# Side-chain substitutions in a minibinder against a Pseudomonas DUF3158 family protein

The target was a DUF3158 family protein from Pseudomonas.

Target sequence: MEQGELGVAEKRRRQVGGTPFTLLPARLIEQRTSARTTFLRWQHIATRRMGVGVWSEMLRQDKTPEYLLQDLYEMELQRITLNMQISLIHSIGKQAAECAEKMGQAEAEFMGRLQQSQTRPGSVGM

Starting binder: SEIARELEEIVRRYTERFEEAMRTISNPEEFLLAIGRIYGEMLRELIEFQERNGLLYNLPGFDRVIEYANMTPEELAEVFLEAAREDRQ

Structure prediction before any mutation:
């Protein structure tokens, strides 16, 4: 049995770069930090205001087409999910790597000290 | 609400797996690879969650999530090491 097939997500994504999504006053953008971290944020196009408040205003405004409300809701759910998937690199992955490096260094020093005891005398009697 | 509940359940299960790895694995290399494996599985399950719920908009960053989901635990471990190195600069 094959596991991990991602064909639908790889091939059949809804495009949001065209009409009617371009009629909205806000868009999702990718904000990069260092170390391969990316976060999606809503950006109001005219004012450059950022954040979920931009989405909330857009959802509440009467001028937002009613046929887009479901899409806006689903895009926000997806934003939350994608941000969580990527943020784990910094909350768990990076910390695991740092822990492993520190533990490796401690083990090397400990094993070196044990070997010094076994090879007595380790003095500098050149 | 039901979508949120489904997400919370997935996250809870993987949180438990991360915690179990932290409690039981003392070898540094084994630990880093275990975290990579658990993270990769979580990414794939969350992509399936997005598929089940129609959350398949072509948003920025989705390509990166899919890229990571296709990595081996060894490749993900390298991503983690690179991230840790970059933050120290």
């Amino acid at each position: 049995m094959e596991q991990g097939e991602l064909g639908v997500a790889e091939k059949r994504r809804r495009q949001v770069g065209g009409t009617p999504f371009t009629l909205l006053p806000a868009r999702l953008i990718e904000q990069r930090t260092s170390a391969r971290t990316t976060f999606l944020r809503w950006q109001h196009i005219a004012t450059r205001r950022m954040g979920v408040g931009v989405w909330s205003e857009m959802l509440r405004q009467d001028k937002t087409p009613e046929y887009l409300l479901q899409d806006l809701y689903e895009m926000e759910l997806q934003r939350i999910t994608l941000n969580m998937q990527i943020s784990l690199i910094h909350s768990i992955g990076k910390q695991a790597a740092e822990c492993a490096e520190k533990m490796g260094q401690a083990e090397a020093e400990f094993m070196g000290r044990l070997q010094q005891s076994q090879t007595r005398p380790g003095s500098v009697g050149m | 609400s039901e979508i949120a509940r489904e997400l919370e359940e997935i996250v809870r299960r993987y949180t438990e797996r991360f915690e179990e790895a932290m409690r039981t694995i003392s070898n540094p290399e084994e630990f880093l690879l275990a975290i990579g494996r658990i993270y990769g599985e979580m990414l794939r399950e969350l992509i399936e969650f997005q598929e089940r719920n129609g959350l398949l908009y072509n948003l920025p960053g989705f390509d990166r999530v899919i890229e990571y989901a296709n990595m081996t635990p060894e490749e993900l471990a390298e991503v983690f090491l690179e991230a840790a190195r970059e933050d120290r600069q």

All structures and outcomes here were computed, with effects inferred by comparing predicted interfaces rather than measured.

## Along the binder's helices

The first variant changed binder leucine 43 to serine. Leu43 lay against target Gln85 and hydrogen-bonded to it through its backbone. Predicted affinity stayed level with that of the starting design, which remained the incumbent. Serine only grazed Gln85, suggesting that a large side chain was dispensable here.

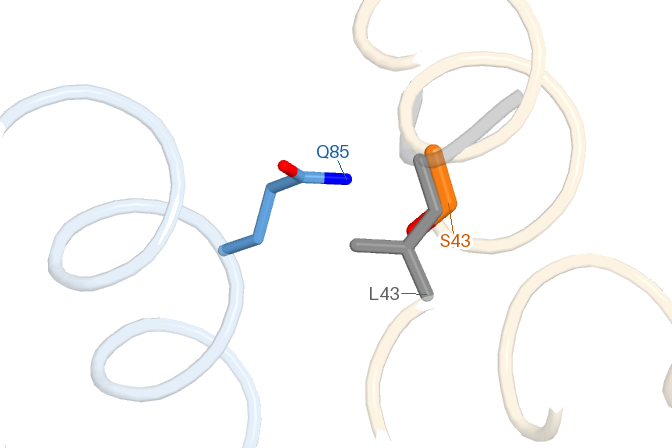
Leucine 43 to serine beside target Gln85, with the old side chain gray, the new one orange and target residues blue. Only one of the repeated predictions is pictured each time, with dashes for its possible hydrogen bonds; the text goes by what most predictions agree on, which may be fewer bonds.

Binder Leu7 rested against target Met84, and the next substitution was leucine 7 to tyrosine. The predicted affinity class was unaltered. The ring met target Thr81 instead, apparently trading one contact for another of similar value.

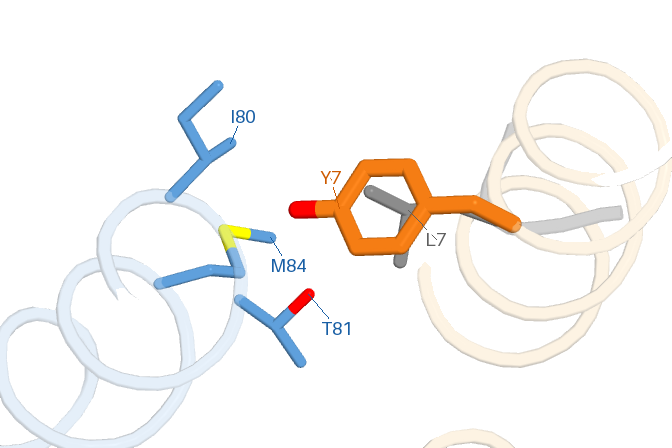
Leucine 7 to tyrosine, with target Ile80, Thr81 and Met84.

Changing binder arginine 88 to alanine removed a side chain that formed a salt bridge with target Glu101. Modelled target engagement was comparable to the incumbent's. Alanine made no lasting contact, but binder Arg85 paired with Glu101 and may have compensated.

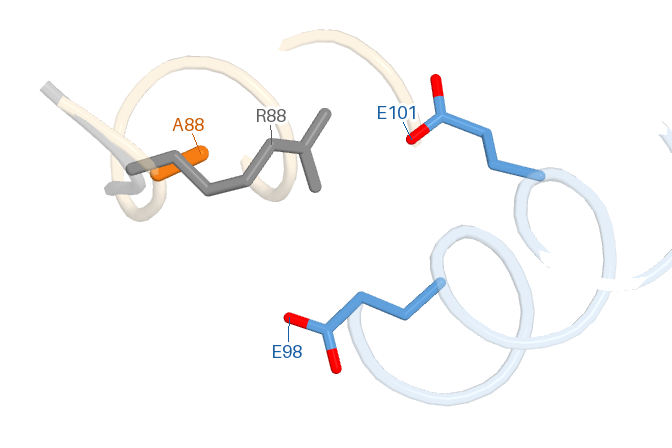
Arginine 88 to alanine, with target Glu98 and Glu101.

Glutamate 82 to arginine reversed a binder charge that only brushed target Arg36. This binder was predicted to grip about as well as before. The arginine found no stable partner, so it probably avoided the like charge at little cost.

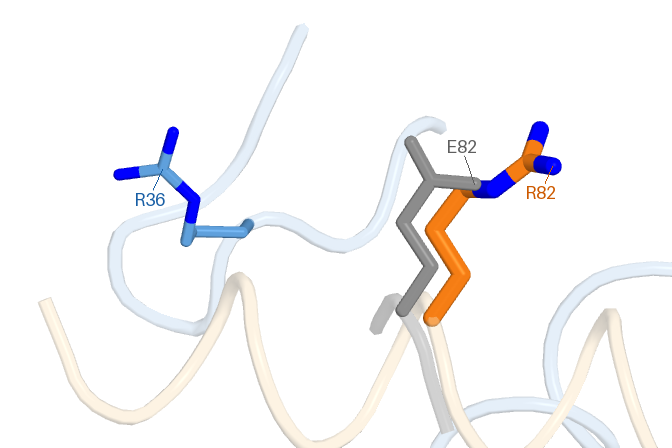
Glutamate 82 to arginine, near target Arg36.

Binder tyrosine 39 to tryptophan altered a residue that lay against target Leu88 and Ile89 and hydrogen-bonded to the backbone of target Gln85. Predicted affinity fell, and the variant was dropped. Tryptophan kept both hydrophobic contacts but lost the hydrogen bond. Other variants lost that bond without penalty, so the bulkier ring may simply have fitted less well.

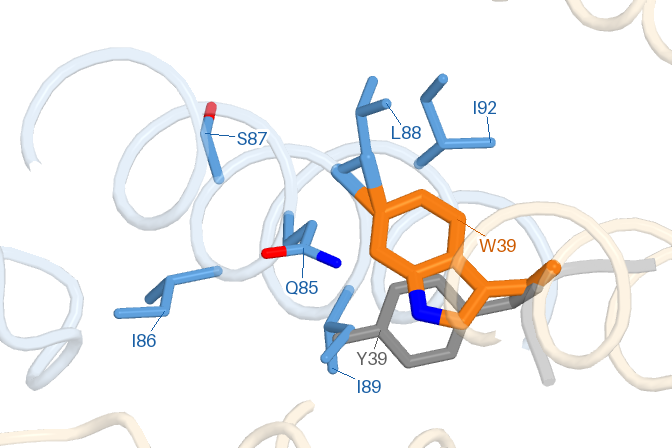
Tyrosine 39 to tryptophan, with target Gln85, Leu88, Ile89 and Ile92.

## The central loop and the helices around it

One variant combined leucine 46 to isoleucine, glutamate 51 to methionine, tyrosine 57 to glutamate and leucine 59 to serine. Binder Leu46 had touched target Met84 and Gln85, and binder Glu51 target Val8 and Ala9. In the binder's loop, Tyr57 had nestled among target Val16, Phe21 and Met75 while hydrogen-bonding to Arg14, Asp71, Glu74 and Gln78. Binder Leu59 had sat against target Leu28, Leu40, Gln78 and Leu82.

The predicted affinity class was severely compromised, and the binder could no longer be placed reliably on the target. No substitution was isolated, but the loop pair were the likeliest culprits. Glutamate would bring a negative charge near target Asp71 and Glu74, and serine would leave a hydrophobic patch unfilled.

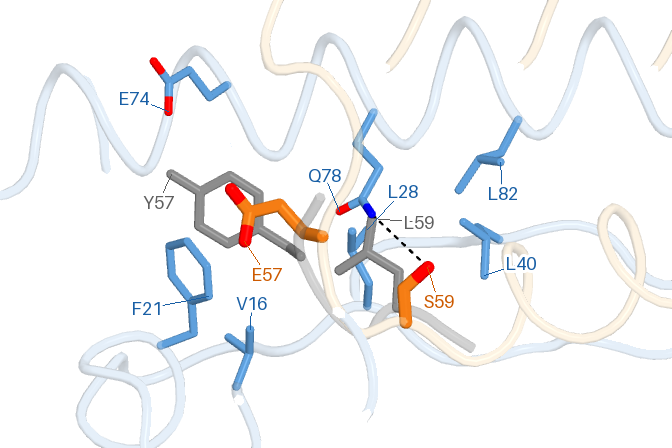
Tyrosine 57 to glutamate and leucine 59 to serine, with target Val16, Phe21, Leu28, Leu40, Glu74, Gln78 and Leu82.

The next variant joined leucine 46 to alanine, glutamine 50 to leucine, isoleucine 66 to asparagine and alanine 83 to isoleucine. Binder Leu46 had contacted target Met84 and Gln85, and binder Gln50 had touched target Thr81 and hydrogen-bonded to Gln85. Binder Ile66 had covered target Ala9 and Glu10, while binder Ala83 skimmed target Ala35, Ile89 and Lys94.

Computed engagement was comparable to the incumbent's, so none was retained. Ala46 kept only target Gln85, Leu50 exchanged its hydrogen bond for contact with target Gln78, and Asn66 disengaged. Ile83 reached target Ile89 and His90, so gains and losses may have cancelled.

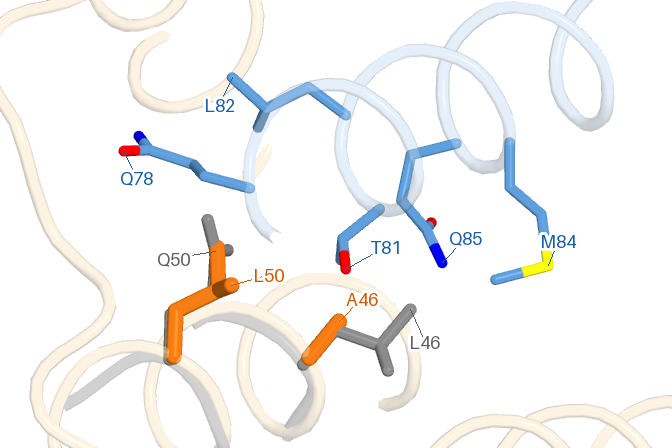
Glutamine 50 to leucine and leucine 46 to alanine, with target Gln78, Thr81, Met84 and Gln85.

Binder leucine 56 to methionine changed a loop residue that touched target Ala9 and paired backbone to backbone with target Arg14. The predicted grip was about the same. Methionine lost Ala9 but preserved the backbone pairing, which was probably this position's main contribution.

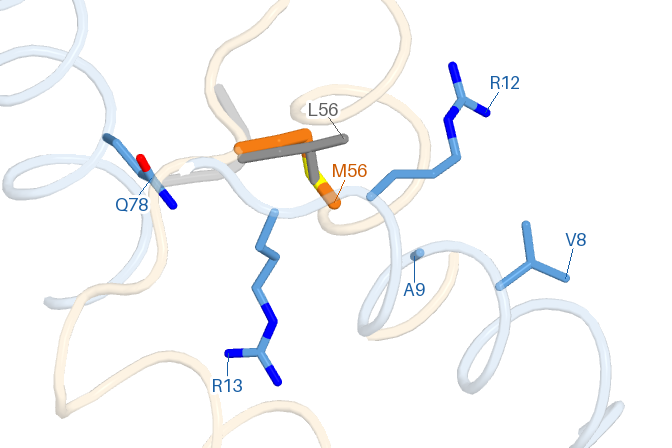
Leucine 56 to methionine, with target Val8, Ala9, Arg12 and Arg13.

Phenylalanine 18 to tryptophan enlarged a binder ring that leaned on target Ile92. Predicted affinity stayed level. Tryptophan only skimmed target Ile92 and Ala96. Binder Tyr39 gave up its hydrogen bond and shifted onto Ile92, perhaps filling in.

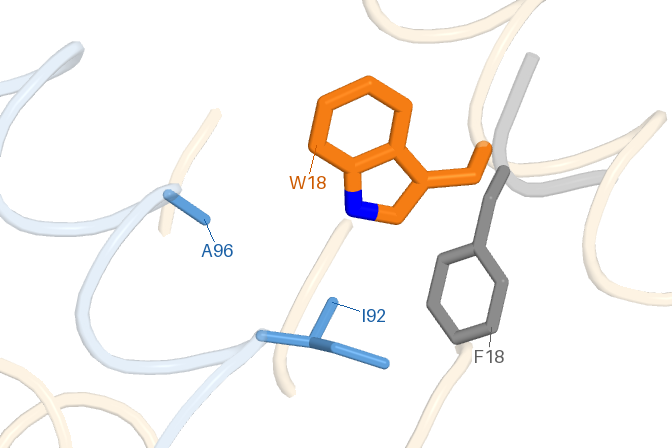
Phenylalanine 18 to tryptophan, with target Ile92 and Ala96.

Glycine 61 to leucine added a side chain where the binder's loop had scarcely met target Glu30, Thr38 and Ile86. The predicted affinity class improved, and this variant became the incumbent. Leucine settled against all of these residues, as well as target Phe39 and Leu40. It probably filled vacant space between the target's strands and helix, burying nonpolar surface that glycine could not cover.

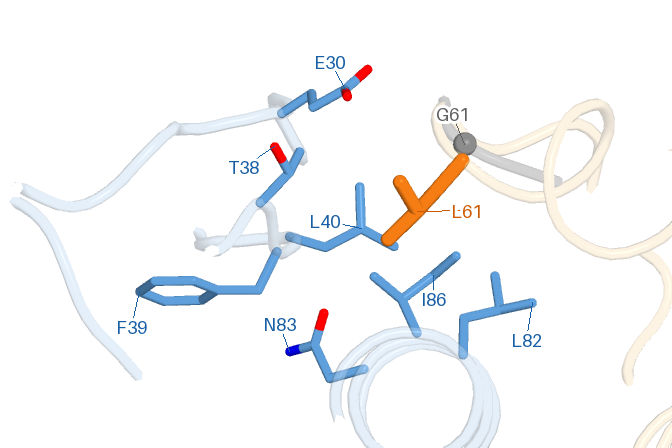
Glycine 61 to leucine, with target Glu30, Thr38, Phe39, Leu40 and Ile86.

Onto that design went phenylalanine 18 to arginine, methionine 22 to phenylalanine, proline 28 to glycine and alanine 83 to isoleucine. Binder Phe18 had contacted target Ile92, and binder Met22 had no regular partner. Binder Pro28 had met target Ala100 and Met103, and binder Ala83 had grazed target Ile89, His90 and Lys94.

Modelled engagement improved, and the whole set was carried forward. Arg18, Phe22 and Gly28 made only glancing contacts, whereas Ile83 pressed against the residues alanine had grazed. Binder Phe31 also reached target Met103. The fuller packing of Ile83 was a plausible contributor, but it was never tested alone, and its earlier combination had brought no gain.

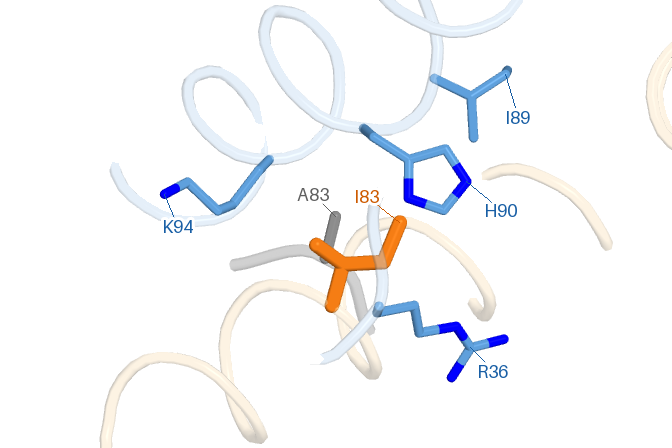
Alanine 83 to isoleucine, with target Arg36, Ile89, His90 and Lys94.

Binder leucine 61 to glutamate introduced a charge at a position now touching target Glu30, Phe39 and Leu40. This binder was predicted to grip worse, and leucine stayed. Glutamate kept target Leu40 but turned toward Leu82, Asn83 and Ile86. Burying a carboxylate in largely nonpolar surroundings, near target Glu30, was probably costly. Taken with the glycine result, this suggested that the site rewarded hydrophobic bulk specifically.

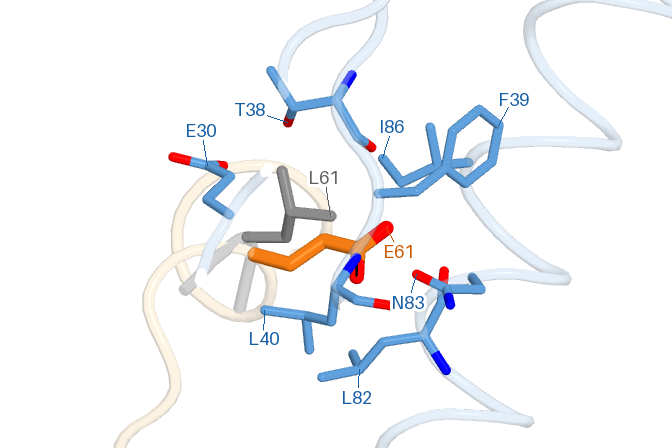
Leucine 61 to glutamate, with target Glu30, Phe39, Leu40, Leu82, Asn83 and Ile86.

## Near the target's N-terminus and the binder's last helix

Binder glutamate 51 to histidine replaced a residue that touched target Val8 and Ala9 and hydrogen-bonded to the Ala9 backbone. Predicted affinity held level. Histidine merely brushed Ala9, implying that the original contacts added little.

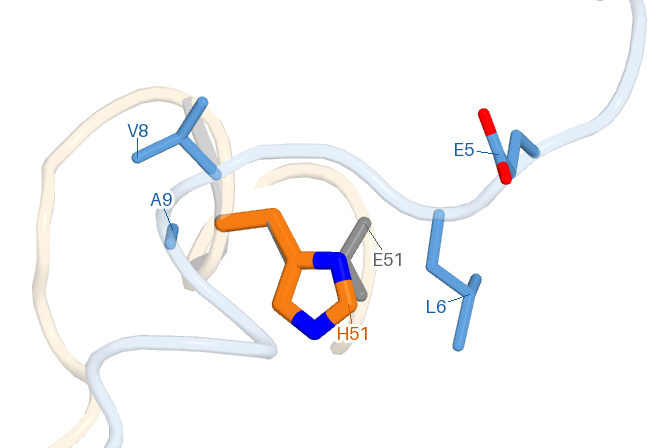
Glutamate 51 to histidine, with target Glu5, Leu6, Val8 and Ala9.

Binder arginine 88 to lysine revisited the salt bridge with target Glu101. The predicted affinity class was unaltered. Lysine kept the charge and the bridge, and since alanine had also been tolerated, this position appeared undemanding.

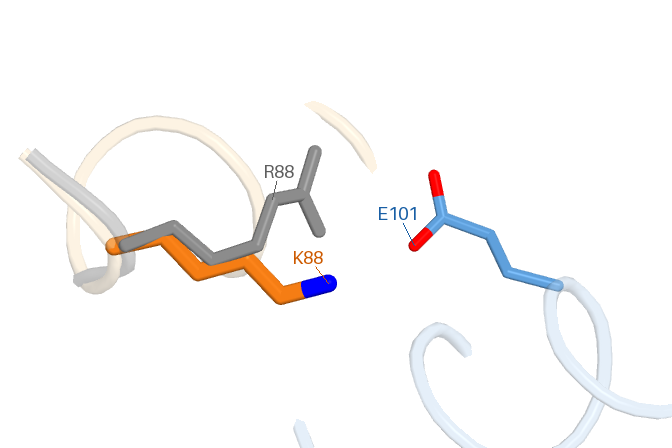
Arginine 88 to lysine, with target Glu101.

Alanine 69 to isoleucine enlarged a binder residue in faint contact with target Leu6. Computed engagement was reduced, and the substitution was discarded. Isoleucine gained no firm contact, while binder Ile47 lost target Leu6 and binder Glu51 lost target Ala9. The branched side chain may have nudged the target's N-terminal helix away, although the tolerance at position 51 made the lost contacts an incomplete explanation.

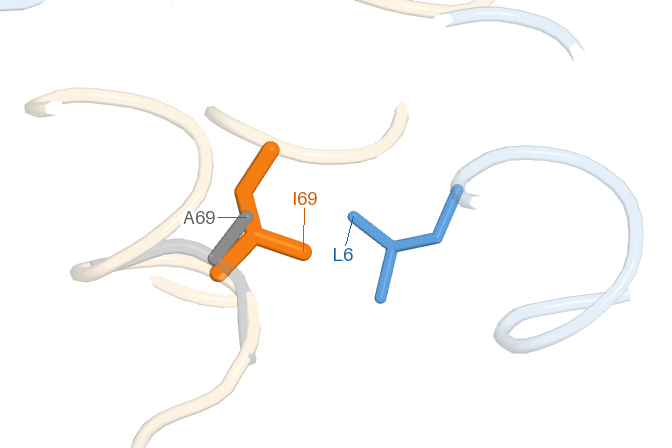
Alanine 69 to isoleucine, near target Leu6.

Binder Glu86 formed a salt bridge with target Arg36 in the incumbent, and the next substitution was glutamate 86 to asparagine. The predicted grip was about the same. Asn86 hydrogen-bonded to Arg36 through its backbone, suggesting that the charge was not required.

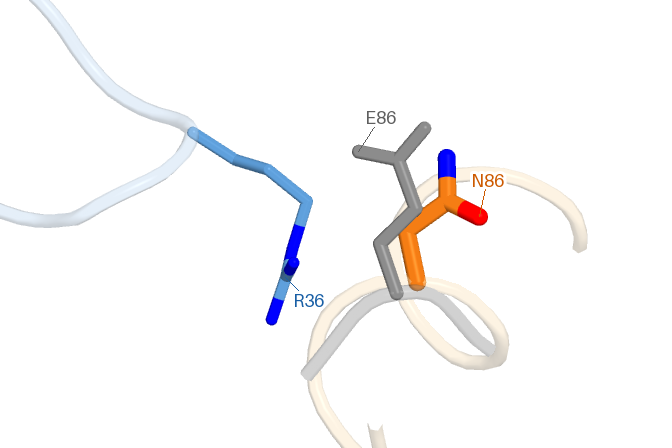
Glutamate 86 to asparagine, with target Arg36.

## The binder's second helix and its neighbors

Binder leucine 46 to threonine put a small polar residue where leucine had lain against target Met84 and Gln85. Predicted affinity rose, and the variant became the incumbent. Threonine gave up that packing and hydrogen-bonded to Gln85. Its hydroxyl probably suited the glutamine's amide better than a hydrocarbon did. Neither alanine nor isoleucine, tried only in combinations, could have offered such a side-chain bond.

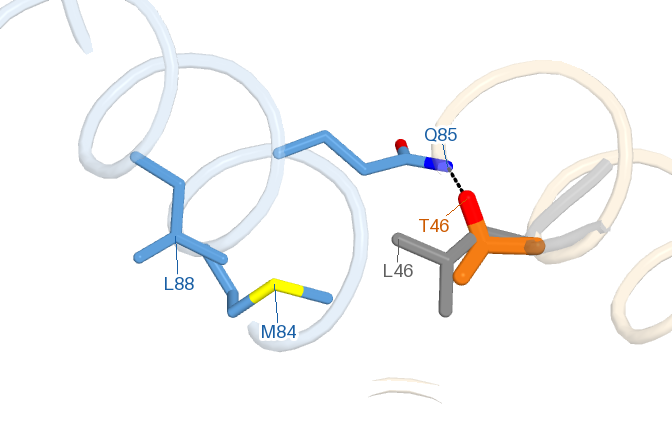
Leucine 46 to threonine, with target Met84, Gln85 and Leu88.

Another variant combined methionine 42 to serine, glutamate 48 to isoleucine, isoleucine 66 to valine and glutamate 86 to valine. Binder Met42 had covered target Leu88, and binder Ile66 target Ala9 and Glu10. Binder Glu48 had just reached target Gln3 and Glu5, and binder Glu86 target Ala35 and Arg36.

The predicted affinity class was severely compromised, and the incumbent stood. Ser42 and Val86 had no consistent partners, Val66 only skimmed target Glu10 and Arg13, and Ile48 met target Glu5. Binder Tyr57 also lost target Phe21. Positions 66 and 86 had tolerated other replacements, which cast suspicion on the loss of Met42, but no single cause was established.

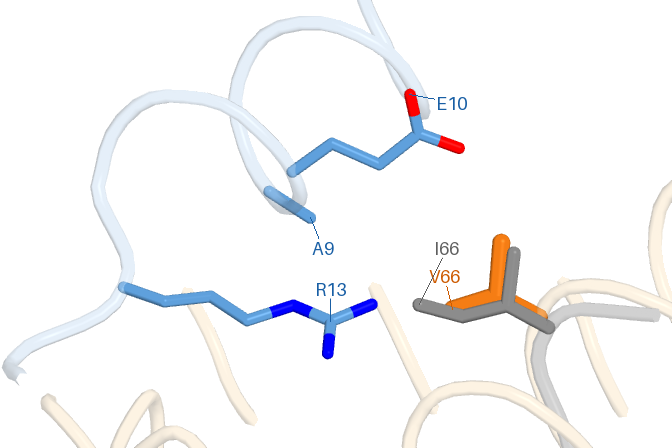
Isoleucine 66 to valine, with target Ala9, Glu10 and Arg13.

## What the target asks of a binder

The best design was the Thr46 variant, which also carried Arg18, Phe22, Gly28, Leu61 and Ile83. Its interface was modelled with confidence, and it was predicted to bind far better than the starting design.

Final binder: SEIARELEEIVRRYTERREEAFRTISNGEEFLLAIGRIYGEMLRETIEFQERNGLLYNLPLFDRVIEYANMTPEELAEVFLEIAREDRQ

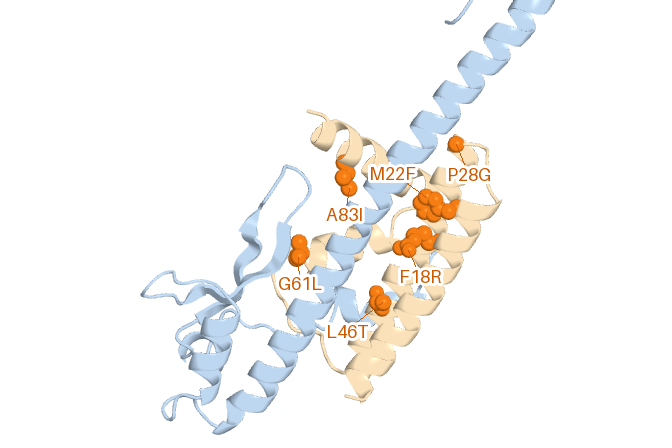
The final complex, with the target pale blue, the binder pale orange and side chains that differ from the start as orange spheres.

The predictions favored a binder anchored by its central loop. There, binder Tyr57 supplied a ring and hydrogen bonds to the pocket around target Phe21, Asp71 and Glu74, and binder Leu59 covered target Leu28, Leu40 and Leu82, although neither was tested alone. The clearest preference was for a hydrophobic side chain at binder position 61, between target Leu40 and Ile86.

Along the target's long helix, the models favored a small hydrogen-bonding residue at binder position 46, facing target Gln85, and tyrosine over tryptophan at binder position 39. Binder Met42 against target Leu88 and binder Ile83 near target His90 looked worth keeping, on evidence from combinations only. Binder positions 7, 18, 43, 51, 56, 82, 86 and 88 each accepted a single substitution with little predicted change.

The predictions argued against a negative charge at binder position 61, extra bulk at positions 39 and 69, and replacing the loop's large anchoring residues together with small or charged ones.